Redesigning a minibinder against a Reyranella DUF3828 protein

The target was a DUF3828 domain-containing protein from Reyranella, possibly just one domain of it.

Target sequence: MLIDRSAKVFTTAPARPSSLRRRALLATLCVALPLQAYAQTPSAEAFLRDLYAPYLTGANQGQNYWDLGRYFAPDLARLMNDEARDARRRNEVPRLDGDPFVDAQEWDVKNFTLSVKTDGSSATAVVTFDNYGKAKRITLDLVLTPAGWRINDIGAPSGSLRALYR

Starting binder: MRPFYTLSDEERRELRRQFEEFRRRLGDEAFAEIAAELRRNPGDKRALAKAIREAFPGASRRELAQLRYRFNRLFWSEAA

Predicted starting complex, target first:
């Protein structure tokens, strides 16, 4: 049987590998992991709340957005990765010089809000917050992929993340 | 104008040159140690900040803070 709580053993049994194992305890071990994973596949809102949670824990805390497949739709991740690879060939750094999730190089996020509207396999979101007293507004477009929801673009009044790449 | 702090082509080359100079001054072993520390404790940039101050002693506090952000990002983009 696959009960996460029993796998934790955090309350009852530290690992005594009870050599005798079997029938009972067996246990361990957890379902239908695909089912579990499917049942726990985050909504677009949950995906974004998890993405932004580190930004709310203190100044300049956040994500490594270069973990591209974790955050971005495959074709956007490819655009970003290709530009970074081409930059290395030319002895340059990638052109993006700020964190696109907060549109900043330094931050201390206050008054964070998130609003998400889902329409089938697409979603749009608006993020607002204060950064050192200055109001910020960021829009995100998301698409549902086999790996879950991913960012398809991030926008600001003057343009979008995709616009940085051809 | 630029929505996400983008670098011009000249800035991209200069920052690469600065990062390579930083790596050269630290040496490969110390450079790898900073990378490992940043992966273990992403929010703790004290070792990186110290190394930047030592490598660039004439830089202002604002310049050192910007280099800290920029070099931290380069460790992450290079690690992929």
């Amino acid at each position: 049987m696959l009960i996460d709580r029993s796998a934790k053993v955090f309350t009852t049994a530290p690992a005594r590998p009870s050599s005798l194992r079997r029938r009972a305890l067996l246990a361990t071990l957890c379902v239908a992991l695909p089912l579990q994973a499917y049942a726990q596949t985050p909504s677009a809102e949950a995906f974004l709340r998890d993405l932004y949670a580190p930004y709310l824990t203190g100044a300049n805390q956040g994500q490594n957005y270069w973990d591209l497949g974790r955050y971005f739709a495959p074709d956007l991740a490819r655009l970003m990765n290709d530009e970074a690879r081409d930059a290395r060939r030319r002895n340059e750094v990638p052109r993006l010089d700020g964190d696109p999730f907060v549109d900043a190089q330094e931050w201390d996020v206050k008054n964070f809000t998130l609003s998400v509207k889902t329409d089938g396999s697409s979603a749009t979101a608006v993020v607002t917050f204060d950064n050192y007293g200055k109001a910020k507004r960021i829009t995100l477009d998301l698409v549902l992929t086999p790996a879950g929801w991913r960012i398809n673009d991030i926008g600001a009044p003057s343009g979008s993340l995709r616009a940085l790449y051809r | 104008m630029r929505p996400f702090y983008t670098l011009s082509d000249e800035e991209r080359r200069e920052l690469r040159r600065q990062f390579e100079e930083f790596r050269r001054r630290l040496g490969d072993e110390a450079f790898a140690e900073i990378a490992a520390e940043l992966r273990r404790n992403p929010g703790d940039k004290r070792a990186l900040a110290k190394a930047i101050r030592e490598a660039f002693p004439g830089a202002s506090r604002r310049e050192l803070a910007q280099l800290r952000y920029r070099f931290n990002r380069l460790f992450w983009s290079e690690a992929a």

The structures and binding effects described here are computed, so they are presumably reasonable guesses, but none was measured.

The first candidate combined M1Y, P3A and Y69W, which together increased binding according to the structural model. Tryptophan 69, in the binder's fourth helix, lay against target D97 and Q105, whereas the tyrosine had contacted G98 and Q105 and hydrogen-bonded to the D99 backbone. At the binder's N-terminus, Y1 found no lasting partner and A3 gave up the proline's contact with target G159. These contacts did not clearly explain the gain. The candidate became the baseline.

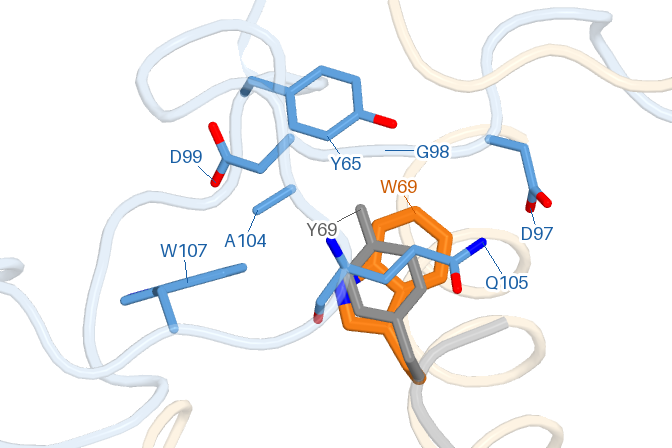
Y69W near target D97, G98 and Q105, with the old side chain gray, the new one orange and target residues blue. Only one of the repeated predictions is pictured each time, with dashes for its possible hydrogen bonds; a bond that most other predictions lack is treated as absent in the text.

Introduced into the baseline, R12K, L15V and E78I produced a large loss in predicted binding. R12, in the binder's first helix, had formed salt bridges with target E83 and E92 and hydrogen-bonded to the V93 backbone. Lysine kept only E92, suggesting that positive charge alone could not replace arginine's broad, hydrogen-bonding tip. V15 still touched target V93, but I78 could not maintain the glutamate's salt bridge to R88.

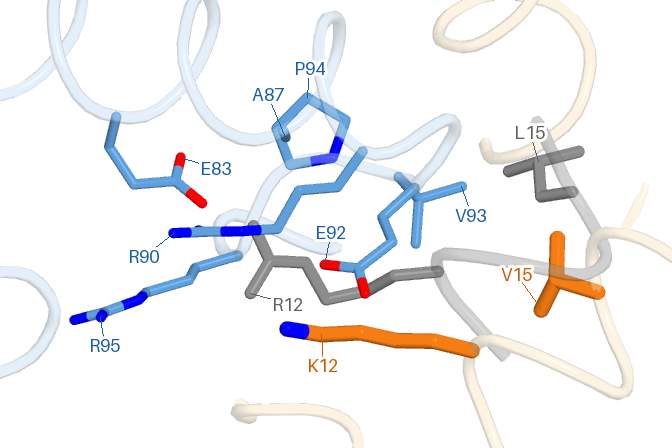
R12K and L15V near target E83, E92 and V93.

Next came T6V, R73Q and S77I, which sharply lowered the predicted affinity. Binder R73 had paired with target D97 and bonded to the L96 backbone, S77 had rested on W66, and T6 had grazed L164. None of the replacements held a steady contact. The whole binder also sat differently, making it hard to blame any one substitution.

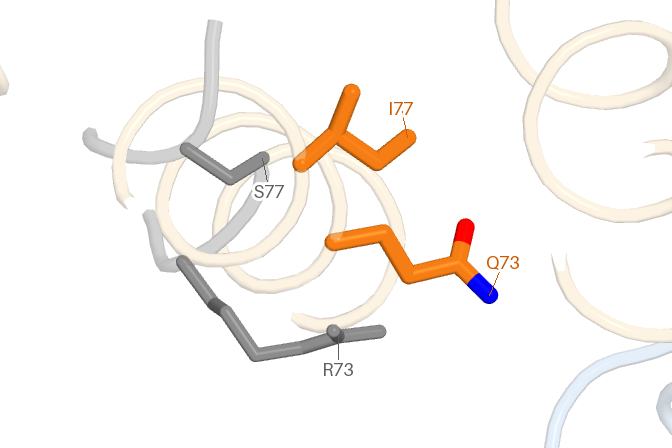
R73Q and S77I, with the old binder laid onto the new pose and no target residue near enough to draw.

Benchmarked against the baseline, the R2S, W69Y and R73K variant ranked lower for predicted binding. Binder K73 only brushed target Y65 and W66, giving up the arginine's links to L96 and D97. Y69 kept target Q105 and traded D97 for a hydrogen bond to the G98 backbone, while position 2 remained marginal. A looser hold around D97 may have been the cost.

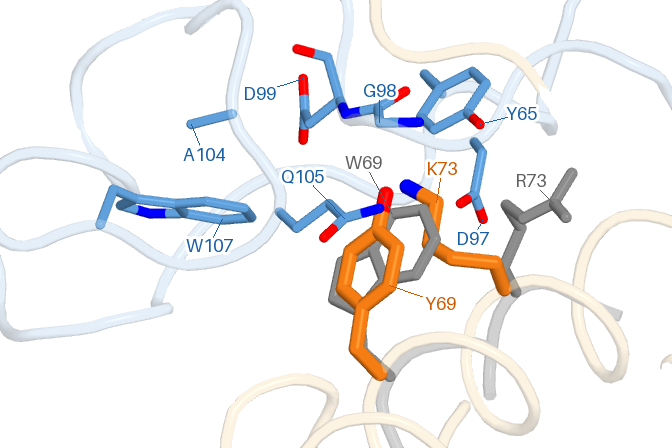
W69Y and R73K near target Y65, D97, G98 and Q105.

R13F, R16K and L74K were expected to weaken binding. Phenylalanine removed the salt bridge from binder position 13 to target E92. R16 had stretched along target N91, E92 and V93, but lysine hardly reached N91. Binder K74 kept the leucine's V93 contact and added a bond to the N91 backbone, which apparently did not make up for the first helix's losses.

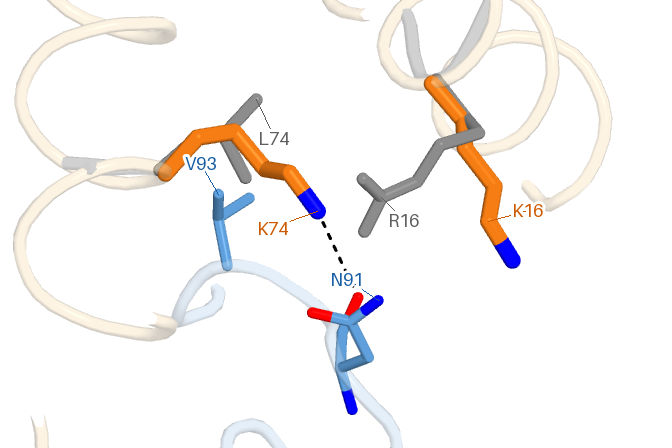
R16K and L74K near target N91 and V93, with the old binder laid onto the new pose.

In the structural model, F4S, R16E and E78K greatly decreased binding, and the binder could no longer be placed reliably. Binder F4 had nestled among target L96, P100, I154 and L161, a hydrophobic site that a small polar serine would fill poorly. The other two substitutions reversed charges, putting an acid where R16 had met target E92 and a base where E78 had paired with R88. Any of these could have contributed.

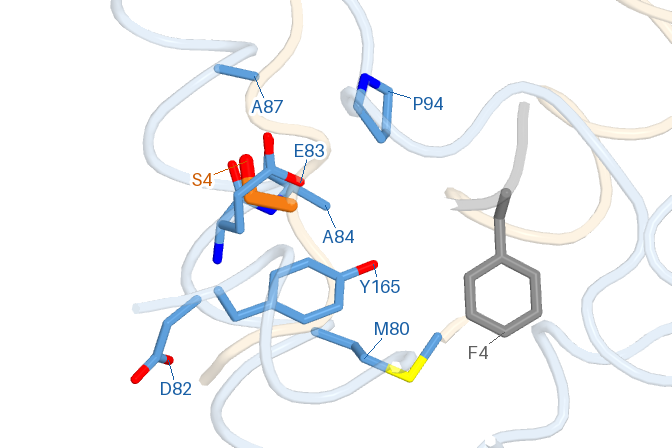
F4S, with the variant laid onto the baseline's pose and target E83, A84 and P94 among the residues drawn.

Adding T6F and R73L to the baseline produced a steep drop in predicted binding. Binder F6 settled against target L164, and L73 against W66, but leucine could not reproduce the arginine's polar bonds to L96 and D97. Extra hydrophobic contact seemed a poor exchange, although replacing T6 might also have disturbed the binder's N-terminal loop.

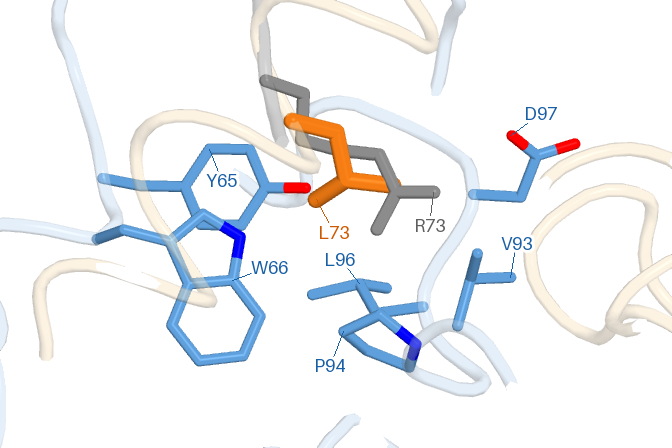
R73L near target W66, L96 and D97.

With R12P, R16W and R70H, predicted affinity fell far below the baseline, and no trustworthy bound arrangement emerged. The substitutions removed the binder arginines that had engaged target E83, E92 and D97. Proline also lacks a backbone NH and tends to disrupt helices, so the binder's own structure may have suffered.

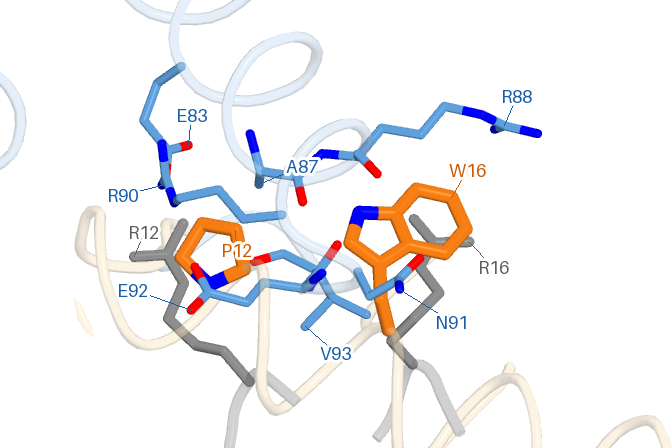
R12P and R16W near target E83, E92 and V93, with the variant laid onto the baseline's pose.

The R12L, A65L and R70Y variant ranked much lower than the baseline for predicted binding. Its position on the target was too uncertain to read new contacts from. Binder A65 had only skimmed target E106, so the likelier problem was that leucine and tyrosine could not supply the salt bridges of R12 and R70.

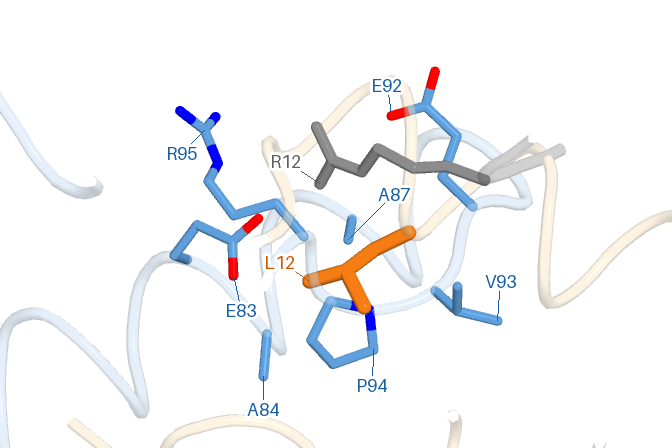
R12L near target E83, E92 and R95, with the variant laid onto the baseline's pose.

R70P, S77I and E78Y, all in the fourth helix, were predicted to weaken binding. The binder lost its salt bridges from position 70 to target D97 and from 78 to R88. I77 only glanced off target R88, where serine had touched W66. A proline within the helix may have added strain.

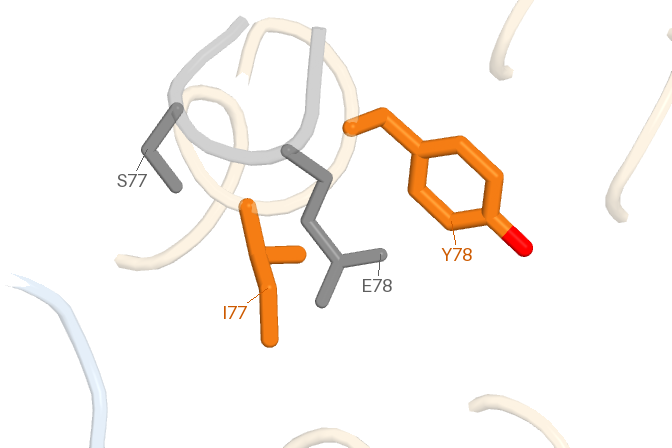
S77I and E78Y, with the old binder laid onto the new pose and no target residue within drawing range.

According to the model, L15A and A80Q increased binding. Alanine still reached target V93 despite its smaller size, while Q80, at the binder's C-terminus, had no steady partner. Elsewhere, binder G43 gained a hydrogen bond to target Q61 and binder A65 met E106, although R73 lost its bonds to L96 and D97. A subtle resettling may have helped, but the cause was unclear. Both substitutions joined the baseline.

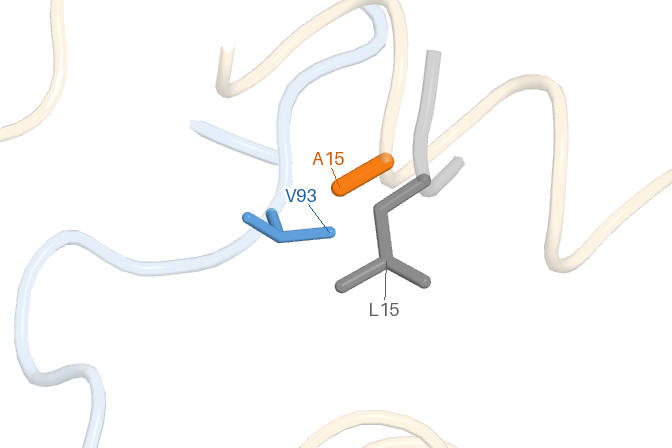
L15A beside target V93.

Introduced into this baseline, R2S, W69F and S77L produced a gain in predicted binding. Binder S2 hydrogen-bonded to target D103 and S158, where arginine had merely leaned on S158. F69 covered the same patch as tryptophan, including target Y65, G98 and Q105. L77 reached target W66 and P94, nonpolar partners well suited to leucine, which serine had not held in this baseline. All three were carried forward.

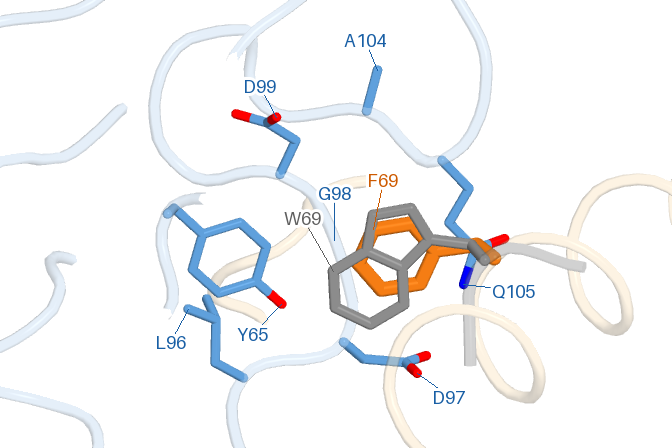
W69F near target Y65, D97, G98 and Q105.

The next candidate carried Y1Q, A65V and R73Q, and its predicted affinity was raised. Binder Q73 gave up the salt bridge to target D97 but kept the L96 backbone bond and added hydrogen bonds to Y65 and W66. The same glutamine had found no partner in the third candidate, so its value apparently depended on its surroundings. Binder V65 extended the alanine's E106 contact to target Q105, and Q1, like the tyrosine, engaged D97 and Q105. This became the baseline.

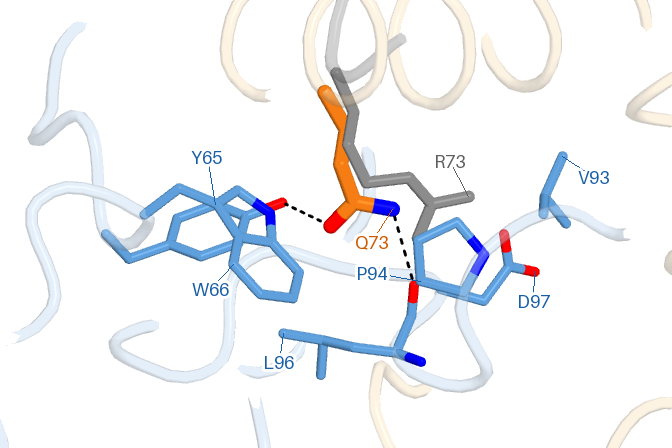
R73Q near target Y65, W66, L96 and D97.

Against that baseline, the R16A and Q80Y variant ranked lower for predicted binding. Binder R16 had spanned target R88, N91 and E92, while alanine reached only E92, and the nearby salt bridge from binder E20 to R88 disappeared. Tyrosine lost the hydrogen bond that Q80 had by then formed with the target W66 backbone. Both sites seemed better served by long, flexible, polar side chains.

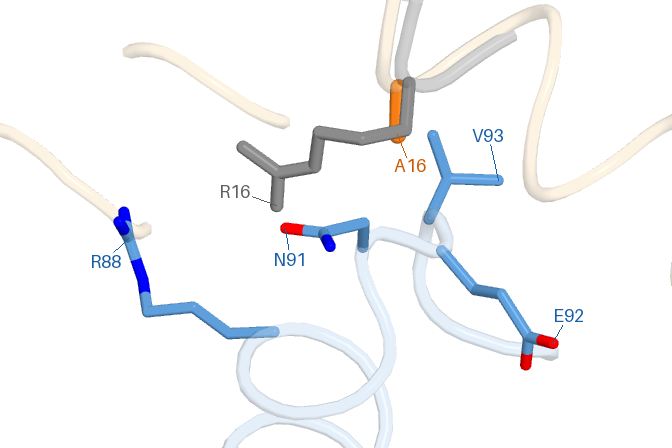
R16A near target R88, N91 and E92.

S2Q, A3Y and R13M were expected to weaken binding severely. Binder S2 lost its hydrogen bonds to target D103 and S158, and position 3 lost its backbone bonds to D97 and D103. The larger residues probably kept the loop from lying close, and neighboring F4 shed contacts too. M13 still touched target E92 but could not form a salt bridge.

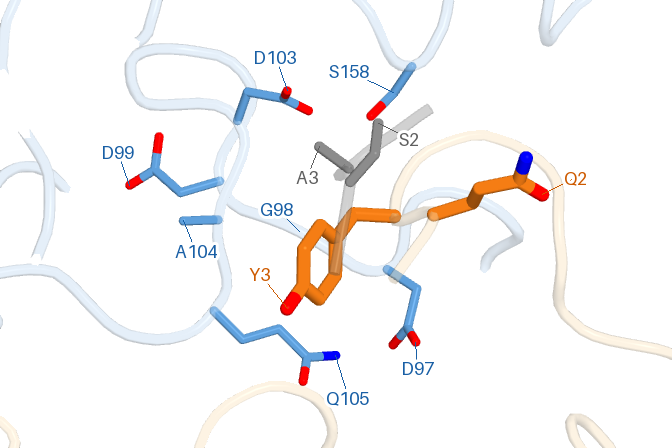
A3Y and S2Q near target D97, D103 and S158.

The model suggested that F69Y and L77S left binding about the same. Binder Y69 added hydrogen bonds to target Y65 and the L96 and G98 backbones, while S77 kept W66 but lost A84 and P94. A gain and a loss may have canceled, or both may have been minor. The baseline was retained.

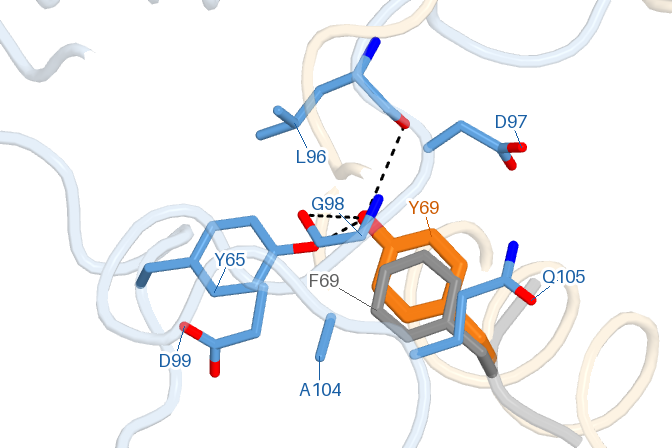
F69Y near target Y65, L96 and G98.

G43A and L77E produced a loss in predicted binding. Binder E77 formed a salt bridge with target R88, but abandoned W66, A84 and P94, and binder E20 lost its own bridge to R88. In a binder loop, A43 touched target Q63 in place of the glycine's hydrogen bond to Q61. The new charge pair appeared merely to replace an existing one while other contacts were lost.

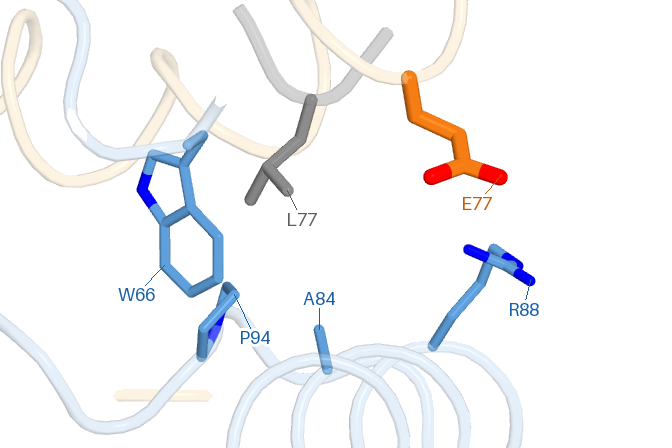
L77E near target W66, A84, R88 and P94.

With F4M, R12Y and F69Y, the predicted affinity was greatly lowered. Binder M4 stayed near target L161 but no longer reached L96, P100 or I154. Y12 lay along target E92 through R95 without the arginine's salt bridges, and Y69 kept only Q105. Since F69Y had been tolerated alongside L77S, positions 4 and 12 were the stronger suspects.

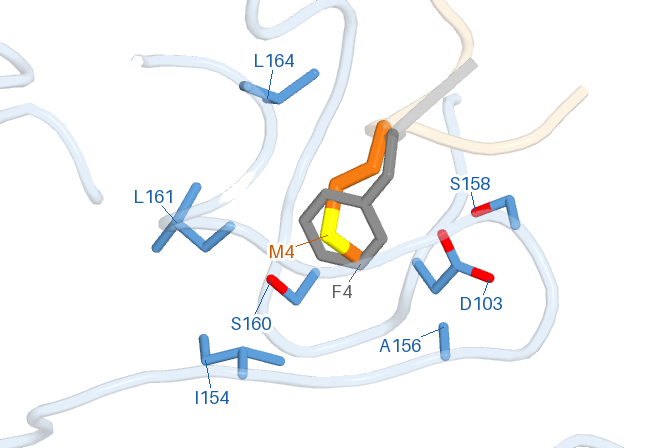
F4M near target D103, I154, L161 and L164.

The best design overall was the thirteenth candidate, carrying M1Q, R2S, P3A, L15A, A65V, Y69F, R73Q, S77L and A80Q. Its predicted binding was far better than the starting binder's, and its interface was modelled with confidence.

Final binder: QSAFYTLSDEERREARRQFEEFRRRLGDEAFAEIAAELRRNPGDKRALAKAIREAFPGASRRELVQLRFRFNQLFWLEAQ

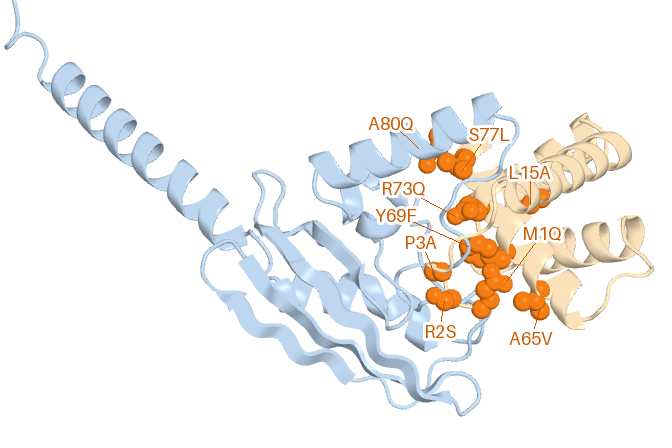
The final complex, with the target pale blue, the binder pale orange and side chains that differ from the start shown as orange spheres.

Because substitutions always came in groups, the preferences at single positions remain inferences. The predictions favor keeping two binder anchors: phenylalanine at 4, among target L96, P100, I154 and L161, and arginine at 12, between target E83 and E92. Every candidate that replaced either fared far worse. They also favor small residues at binder positions 2 and 3, which let the loop hydrogen-bond to target D97, D103 and S158, and arginines at 13, 16 and 70, facing the target's E92 loop and D97. Alanine was enough at binder position 15.

Along the binder's fourth helix, the predictions favor valine at 65 by target Q105 and E106, an aromatic ring at 69 over G98 and Q105, and a hydrogen-bonding residue at 73, with glutamine suiting the final design. Leucine at 77 fits against target W66 and P94, though serine was tolerated alongside Y69. They argue against bulk at binder positions 2 and 3, prolines in the contacting helices, an acid at 77, and trading the salt bridges of arginines 12, 13 and 70 for uncharged contacts.